# Fitting a Minibinder to a Nuclear Transport Factor 2 Family Protein

A surface that mixes hydrophobic and charged side chains poses a double problem: a binder must cover the nonpolar groups while giving the polar ones partners to replace the water it displaces. Here that surface belongs to a nuclear transport factor 2 family protein from a Thermoplasmatota archaeon, possibly a single domain of it.

Target sequence: MQHTTKSETVLMAFERYIDAFNNCDLEEIKRQLNVDVEIQFNGAIASQGRDTIIPDYDSDFKIGKQVEVTRGPVIQDNGETVDVDVTLVATTPGIEVVQLDVVYKYDVSSMTQVRHIIDNVKKLSS

Starting minibinder, 64 residues: RERLRRLAERLFPVADRLSGDEDAFFVLVKVYHRAQATLVEPDESGDPAMAREVEAALRRYESR

Predicted complex (target, then binder):
Amino acid sequence: MQHTTKSETVLMAFERYIDAFNNCDLEEIKRQLNVDVEIQFNGAIASQGRDTIIPDYDSDFKIGKQVEVTRGPVIQDNGETVDVDVTLVATTPGIEVVQLDVVYKYDVSSMTQVRHIIDNVKKLSS
Amino acid sequence: RERLRRLAERLFPVADRLSGDEDAFFVLVKVYHRAQATLVEPDESGDPAMAREVEAALRRYESR
């Protein structure tokens, strides 16, 4: 193998991000998040800033939330950004199972996530 | 602390009932998860603020 493409580099980073979430690795989560990361839900800004969203990752870790990619990842190279398009199933033991679609936008120059575009949030019946 | 637990118990069926309303569910499930995380940790400084957050969510959504 003579080189790794932008898309391959982002895919490897995304796989590390998912593994970090499932292993409660807050430091890797912090490394993956742009300081100015923006969380969108159904086309509107839900949160802005890494420092604003890190407590929610910490809360998720405390209650044992785990995530699984059930669709994709579908990679889209947009030049300065690369999008990772997935469906996630998030399981919180003893509480609930939630399905959501997320597009993670990576800034290639910094290799950090600059935007999470969330939609189709659904509680899955048992 | 017991108050937060009782409030979270009230919030759960609201989140479940409104799970078909994507916007409401997104808000309610986050508040419920934050409340559960607070209850797992004995952080006494966080309980009053979390209780107020759950109360606000109940005021907004409980009658829908």

The binder has three helices and meets the target mainly through the second. All structures and binding changes described here are computed, and none has been checked by experiment. Each trial makes substitutions in the reference, the best design so far, which is initially the starting sequence.

## Trial 1: F25L and E41D

The binder's Phe25, in helix 2, lies against target Val98, Val121 and Lys123, while its loop residue Glu41 touches target Lys62. Engineered into the reference, F25L and E41D are predicted to loosen binding greatly, and both are dropped. The variant has no reliable placement on the target. Either the lost ring or the shortened acid could be responsible.

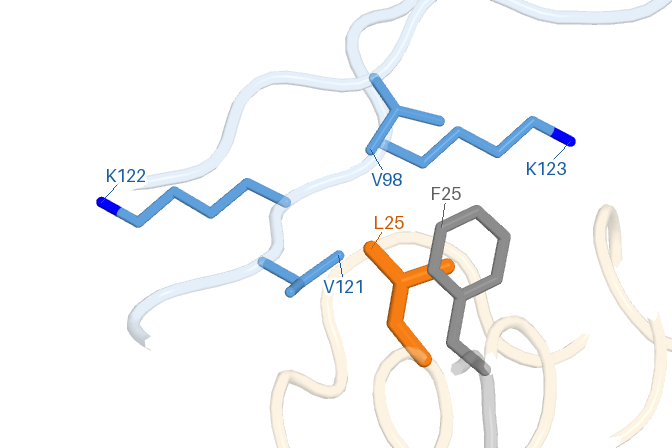
F25L near target Val98, Val121, Lys122 and Lys123, with the old side chain gray, the new one orange and target residues blue. Here and below, any dashes link polar atoms that lie close in one sampled model; the text counts only contacts that most of the models share.

## Trial 2: E22V

Binder Glu22, in helix 2, contacts target Phe41, Asn120 and Val121, and hydrogen-bonds to Asn42 and the backbone of Asn120 and Val121. Predicted binding after E22V is much weaker, so the reference stands. The new contacts are uncertain, but valine has no side-chain atoms that can accept hydrogen bonds, which probably accounts for much of the loss.

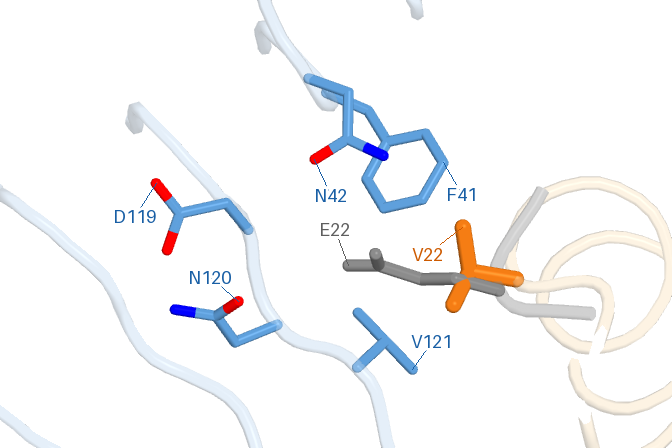
E22V, laid onto the earlier design's pose, near target Phe41, Asn42, Asp119, Asn120 and Val121.

## Trial 3: H33N

In helix 2, binder His33 rests against target Ile63 and Glu96 and hydrogen-bonds to the latter. Given H33N, the model would expect diminished binding, and histidine stays. No dependable pose emerges. Asparagine can also form hydrogen bonds, but it may lack the ring's ability to reach the acid while covering the isoleucine.

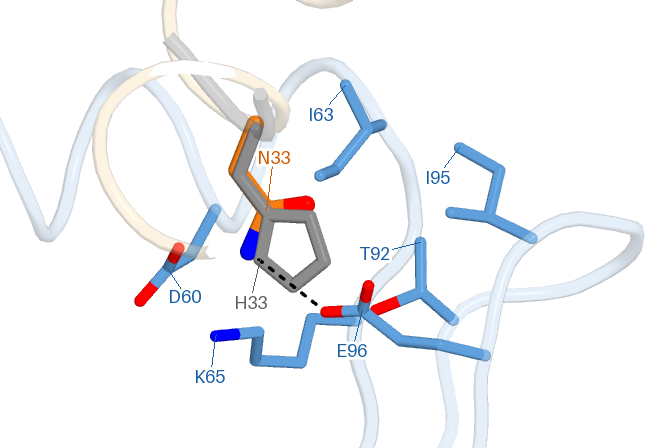
H33N near target Asp60, Ile63, Lys65, Thr92, Ile95 and Glu96.

## Trial 4: F26W and R34K

Two helix 2 residues change: binder Phe26 contacts target Phe41 and Ile118, and binder Arg34 forms a salt bridge with target Asp56. In this binder, F26W with R34K is predicted to reduce binding sharply, and neither is kept. The modelled complex is unreliable. Tryptophan may crowd the hydrophobic patch, or lysine may pair less well with the aspartate; the trial cannot separate these possibilities.

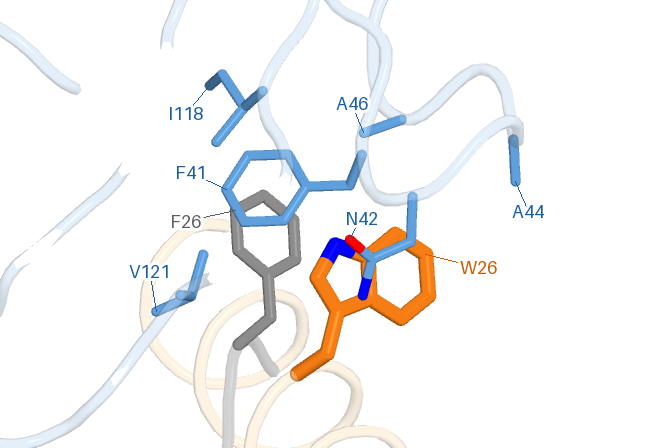
F26W near target Phe41, Asn42, Ala44, Ala46, Ile118 and Val121.

## Trial 5: A37E

Binder Ala37, in helix 2, sits against Ser59 and Lys62 on a target helix. When A37E is evaluated for binding, the computed call is unfavorable, and alanine remains. The model cannot dock the variant with confidence. Although glutamate might pair with the lysine, this close approach between helices may suit a small nonpolar group better.

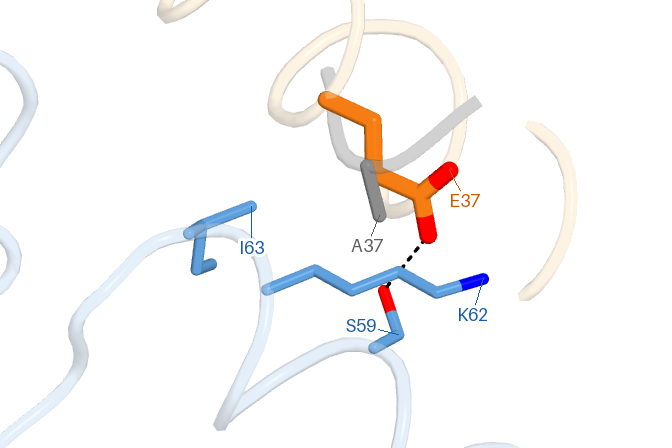
A37E near target Ser59, Lys62 and Ile63.

## Trial 6: F25M

This substitution alters only binder Phe25, the ring against target Val98, Val121 and Lys123. Introduced into the reference, F25M is expected to loosen binding greatly and is discarded. No trustworthy pose results. Methionine is hydrophobic but flexible, so the loss suggests that this strand surface favors a broad, rigid ring, a reading also consistent with the leucine variant.

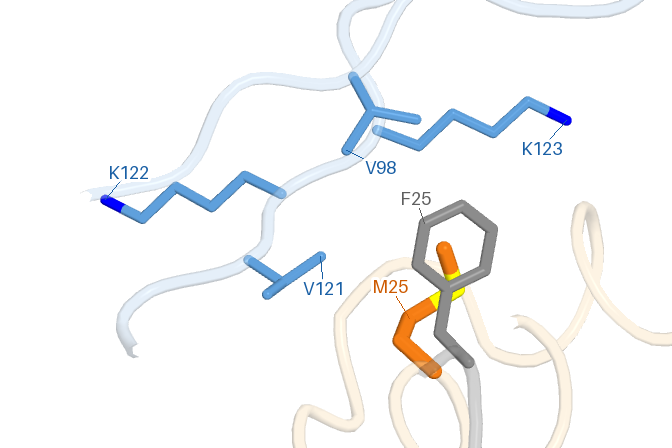
F25M near target Val98, Val121, Lys122 and Lys123.

## Trial 7: S19T

Binder Ser19, in the loop before helix 2, touches target Lys123. Modelled binding after S19T is much weaker, and serine is retained. The variant's placement is doubtful, and the original contact does not explain so large an effect. Threonine keeps the hydroxyl, but its branching might disturb a loop conformation that suits serine.

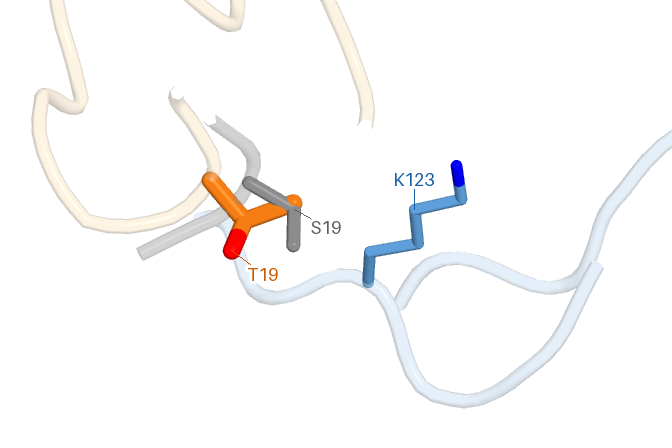
S19T beside target Lys123.

## Trial 8: R34H

Binder Arg34, the salt-bridge partner of target Asp56, now changes alone. Given R34H, the model would expect greatly diminished binding, so the reference is unchanged. The pose is uncertain. Histidine is shorter and mostly uncharged at neutral pH, making loss of the ion pair a likely cause.

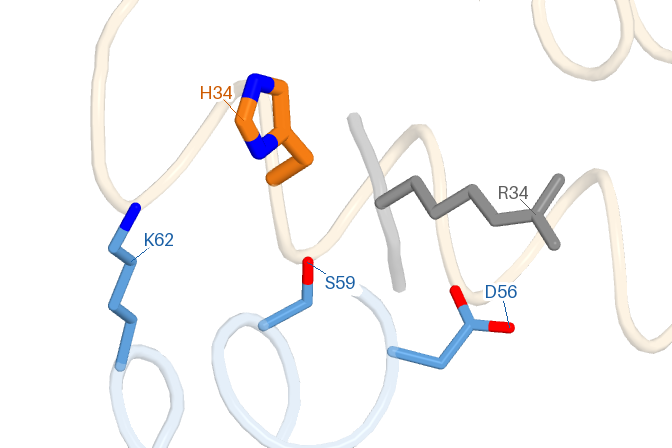
R34H, laid onto the earlier design's pose, near target Asp56, Ser59 and Lys62.

## Trial 9: E22D

Binder Glu22 hydrogen-bonds to target Asn42 and the backbone of Asn120 and Val121; aspartate offers the same carboxylate on a shorter arm. In this binder, E22D sharply reduces predicted binding and is set aside. The model again finds no convincing complex. Taken with E22V, this suggests that the site needs both the polar group and the reach to deliver it.

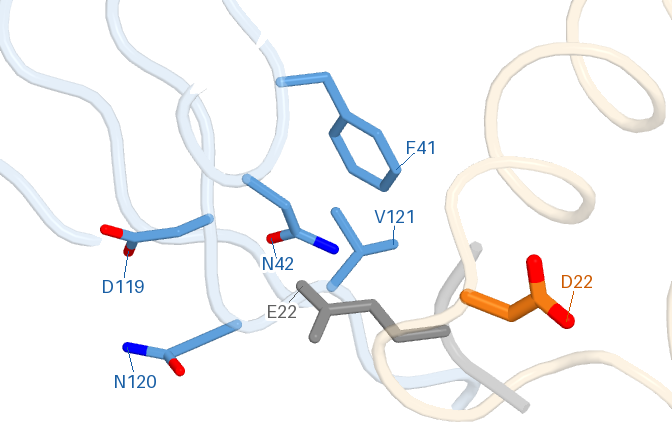
E22D near target Phe41, Asn42, Asp119, Asn120 and Val121.

## Trial 10: A37S

A37S adds a hydroxyl to the binder methyl group that meets target Ser59 and Lys62. Its predicted effect on binding is unfavorable, and it is not adopted. The new contacts cannot be assigned reliably. Serine and glutamate are both more polar than alanine and less inclined to form a helix, and either property could matter here.

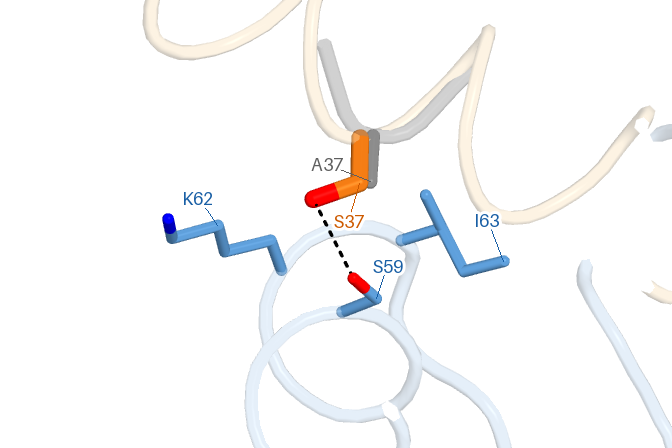
A37S near target Ser59, Lys62 and Ile63.

## Trial 11: F25M and F26Y

Neighboring binder rings change together: Phe25, against target Val98, Val121 and Lys123, and Phe26, against target Phe41 and Ile118. Built into the reference, F25M and F26Y are predicted to loosen binding greatly, and both rings are restored. The pose remains unresolved. Because F25M alone already gives a large loss, the pair says little about tyrosine.

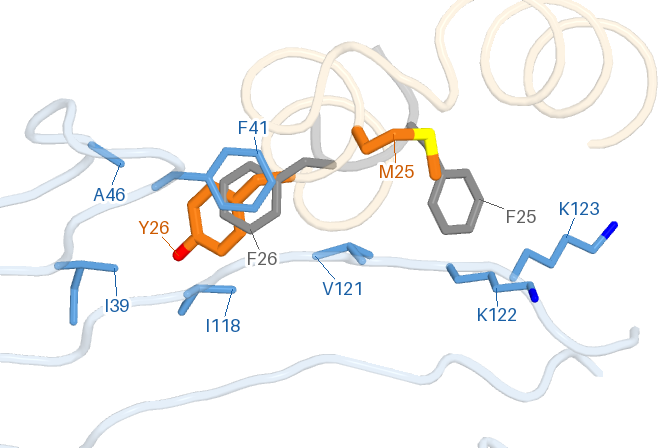
F26Y and F25M near target Ile39, Phe41, Ala46, Ile118, Val121, Lys122 and Lys123.

## Trial 12: S19W

S19W places a large indole where the binder's loop serine touches target Lys123. Computed binding after the substitution is weaker, so the reference holds. There is no credible pose to inspect. Tryptophan costs less than the smaller threonine, so bulk alone is a poor explanation; the loop's conformational preferences may matter more.

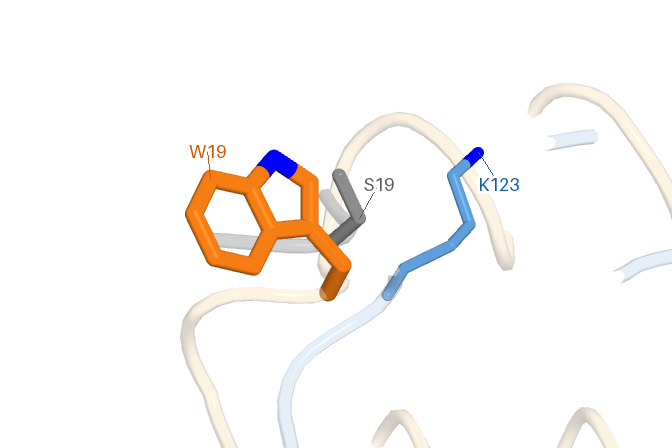
S19W beside target Lys123.

## Trial 13: F26L

Binder Phe26, which meets target Phe41 and Ile118, is now the sole site of change. Given F26L, the model would expect greatly diminished binding, and phenylalanine stays. The variant cannot be positioned reliably. Leucine preserves hydrophobicity but probably fits less well than a flat ring against the target's own phenylalanine.

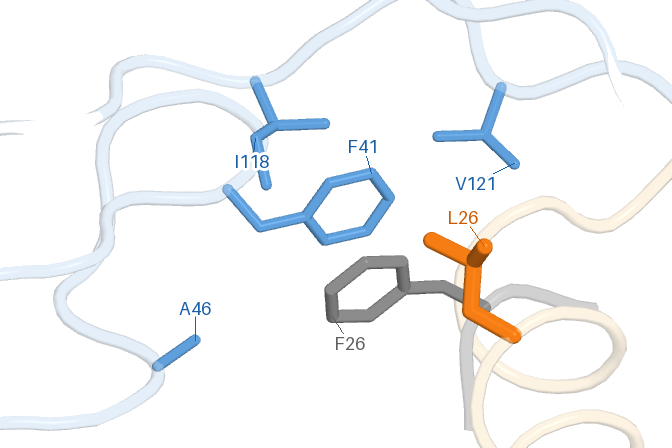
F26L, laid onto the earlier design's pose, near target Phe41, Ala46, Ile118 and Val121.

## Trial 14: E41L

Binder Glu41, in the loop after helix 2, lies against target Lys62. In this binder, E41L is predicted to reduce binding and is not carried forward. Its contacts are uncertain, but leucine plausibly forfeits an attraction to the lysine. Aspartate keeps that charge, yet was tried only alongside F25L, so its own effect is unknown.

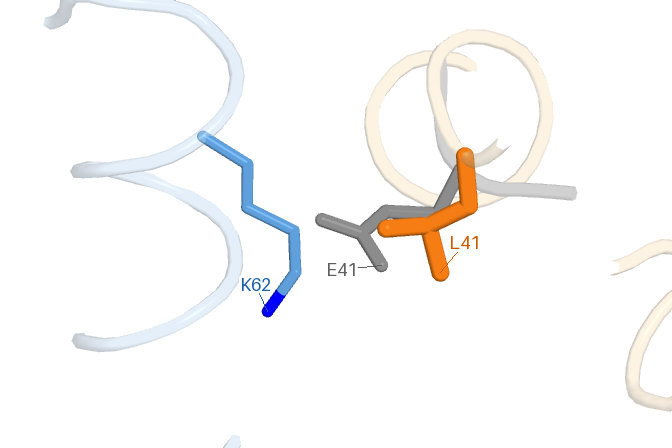
E41L beside target Lys62.

## Trial 15: V29S

Binder Val29, in helix 2, only grazes target Glu96 and Val98. When V29S is evaluated for binding, the computed call is strongly favorable, and this variant becomes the reference. Ser29 makes a hydrogen bond to target Glu96 in a confidently modelled complex. The likely gain comes from replacing a little-used hydrophobic group with a donor that satisfies the nearby carboxylate.

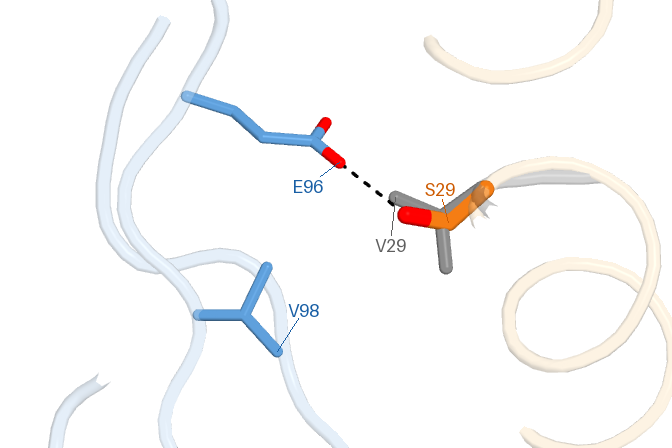
V29S near target Glu96 and Val98.

## Trial 16: E22M and H33R

In the new reference, binder Glu22 keeps its hydrogen bonds to target Asn42, Asn120 and Val121. Binder His33 touches target Ile63 and hydrogen-bonds to both Lys65 and Glu96. Engineered together, E22M and H33R are predicted to loosen binding greatly, and both are dropped.

Met22 still contacts target Phe41, Asn42, Asn120 and Val121, but the hydrogen bonds are gone. Arg33 retains contact with target Ile63 and forms salt bridges with Asp60 and Glu96, while bringing positive charge close to Lys65. The lost bonds, the repulsion or both may outweigh the new ion pairs.

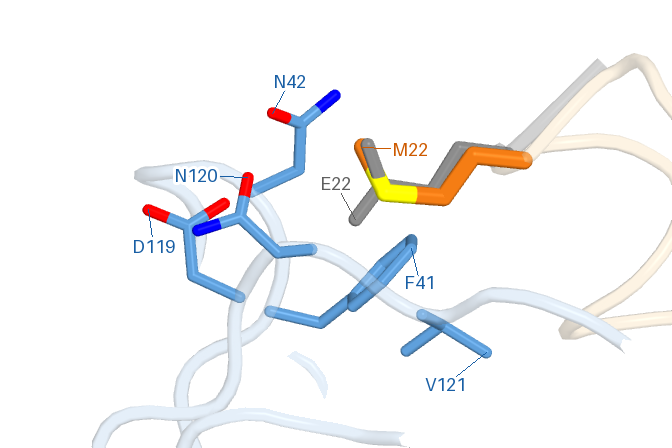
E22M near target Phe41, Asn42, Asp119, Asn120 and Val121.

## Trial 17: A15M and S19A

Binder Ala15, in helix 1, has no persistent target contact, whereas binder Ser19 touches target Lys123. Predicted binding after A15M and S19A is weaker, so neither is retained. Met15 merely brushes target Glu96, and Ala19 still meets Lys123. These contacts do not explain the loss, which cannot be assigned to either substitution.

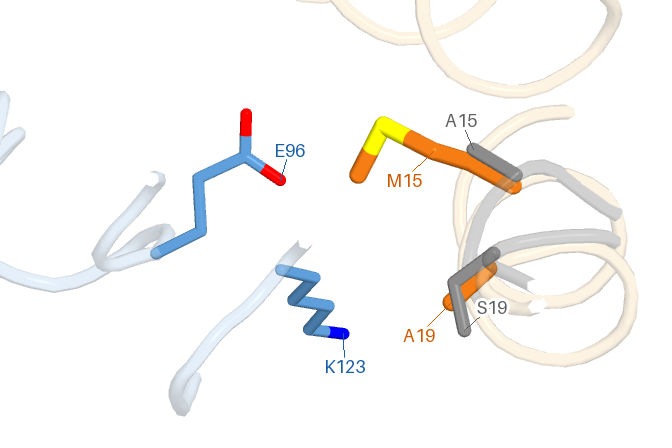
S19A and A15M with target Glu96 and Lys123.

## Trial 18: M50R

Binder Met50 lies in helix 3 and makes no lasting contact with the target. Given M50R, the model would expect diminished binding, and the reference is kept. Arg50 also stays clear of the target, so the interface offers no explanation. An indirect effect on the binder's fold or charge is possible.

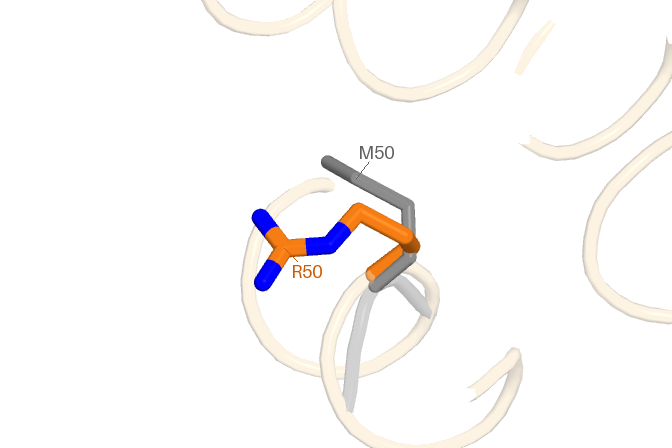
M50R, with no target residue close enough to be drawn.

## Trial 19: D23N and P48Q

Binder Asp23, in helix 2, touches target Phe41 and hydrogen-bonds to Asn42; binder Pro48, in helix 3, has no regular target contact. In this binder, D23N with P48Q boosts predicted binding, and both join the reference. Asn23 keeps the aspartate's contacts, and Gln48 gains none, leaving the improvement unexplained by contacts. A neutral amide might be easier to bury beside the target's ring, or glutamine might suit the helix, but neither substitution is tested alone.

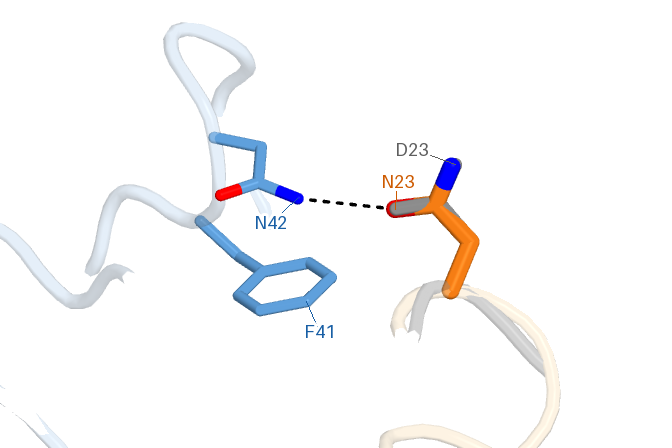
D23N near target Phe41 and Asn42.

## What the target asks of a binder

The best design carries V29S, D23N and P48Q. It is predicted to bind far better than the starting sequence, and its interface is modelled with confidence.

Final sequence: RERLRRLAERLFPVADRLSGDENAFFVLSKVYHRAQATLVEPDESGDQAMAREVEAALRRYESR

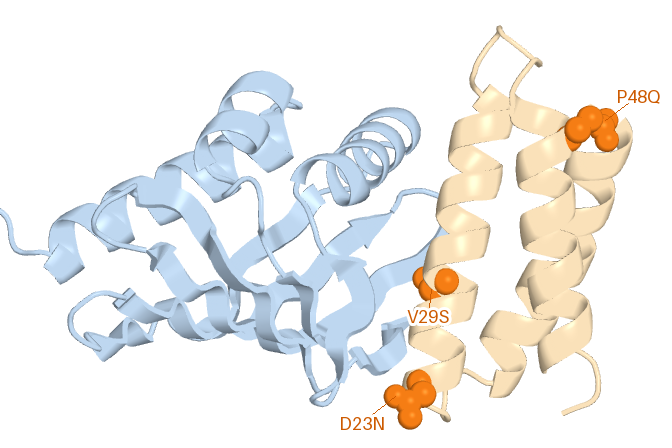
The whole final complex, with the target pale blue, the binder pale orange and side chains that differ from the start as orange spheres.

The predictions favor phenylalanines at binder positions 25 and 26, covering target Val98, Val121, Phe41 and Ile118. Beside them, binder position 22 favors glutamate, long enough to hydrogen-bond to target Asn42 and the backbone of Asn120 and Val121. Binder Asn23 also engages target Asn42, though its advantage is seen only together with Gln48.

The clearest predicted gain comes from a small hydrogen-bond donor, serine, at binder position 29, facing target Glu96. Binder His33 complements that same acid and target Lys65. In the final model, binder Lys30 and Arg34 form salt bridges with target Asp56, and binder Glu41 forms one with target Lys62. Binder positions 19 and 37 do best with their original small residues, serine and alanine. The binder's Asp16 pairs with target Lys123, and its Tyr32 and Gln36 cover target Ile95, but these positions are untested.

The predictions argue against replacing the two phenylalanines with aliphatic chains, shortening Glu22 or removing its carboxylate, giving up the charges at binder positions 34 and 41, and adding polarity at position 37. Many of these variants lack a reliable pose, so the preferences are better supported than their structural explanations.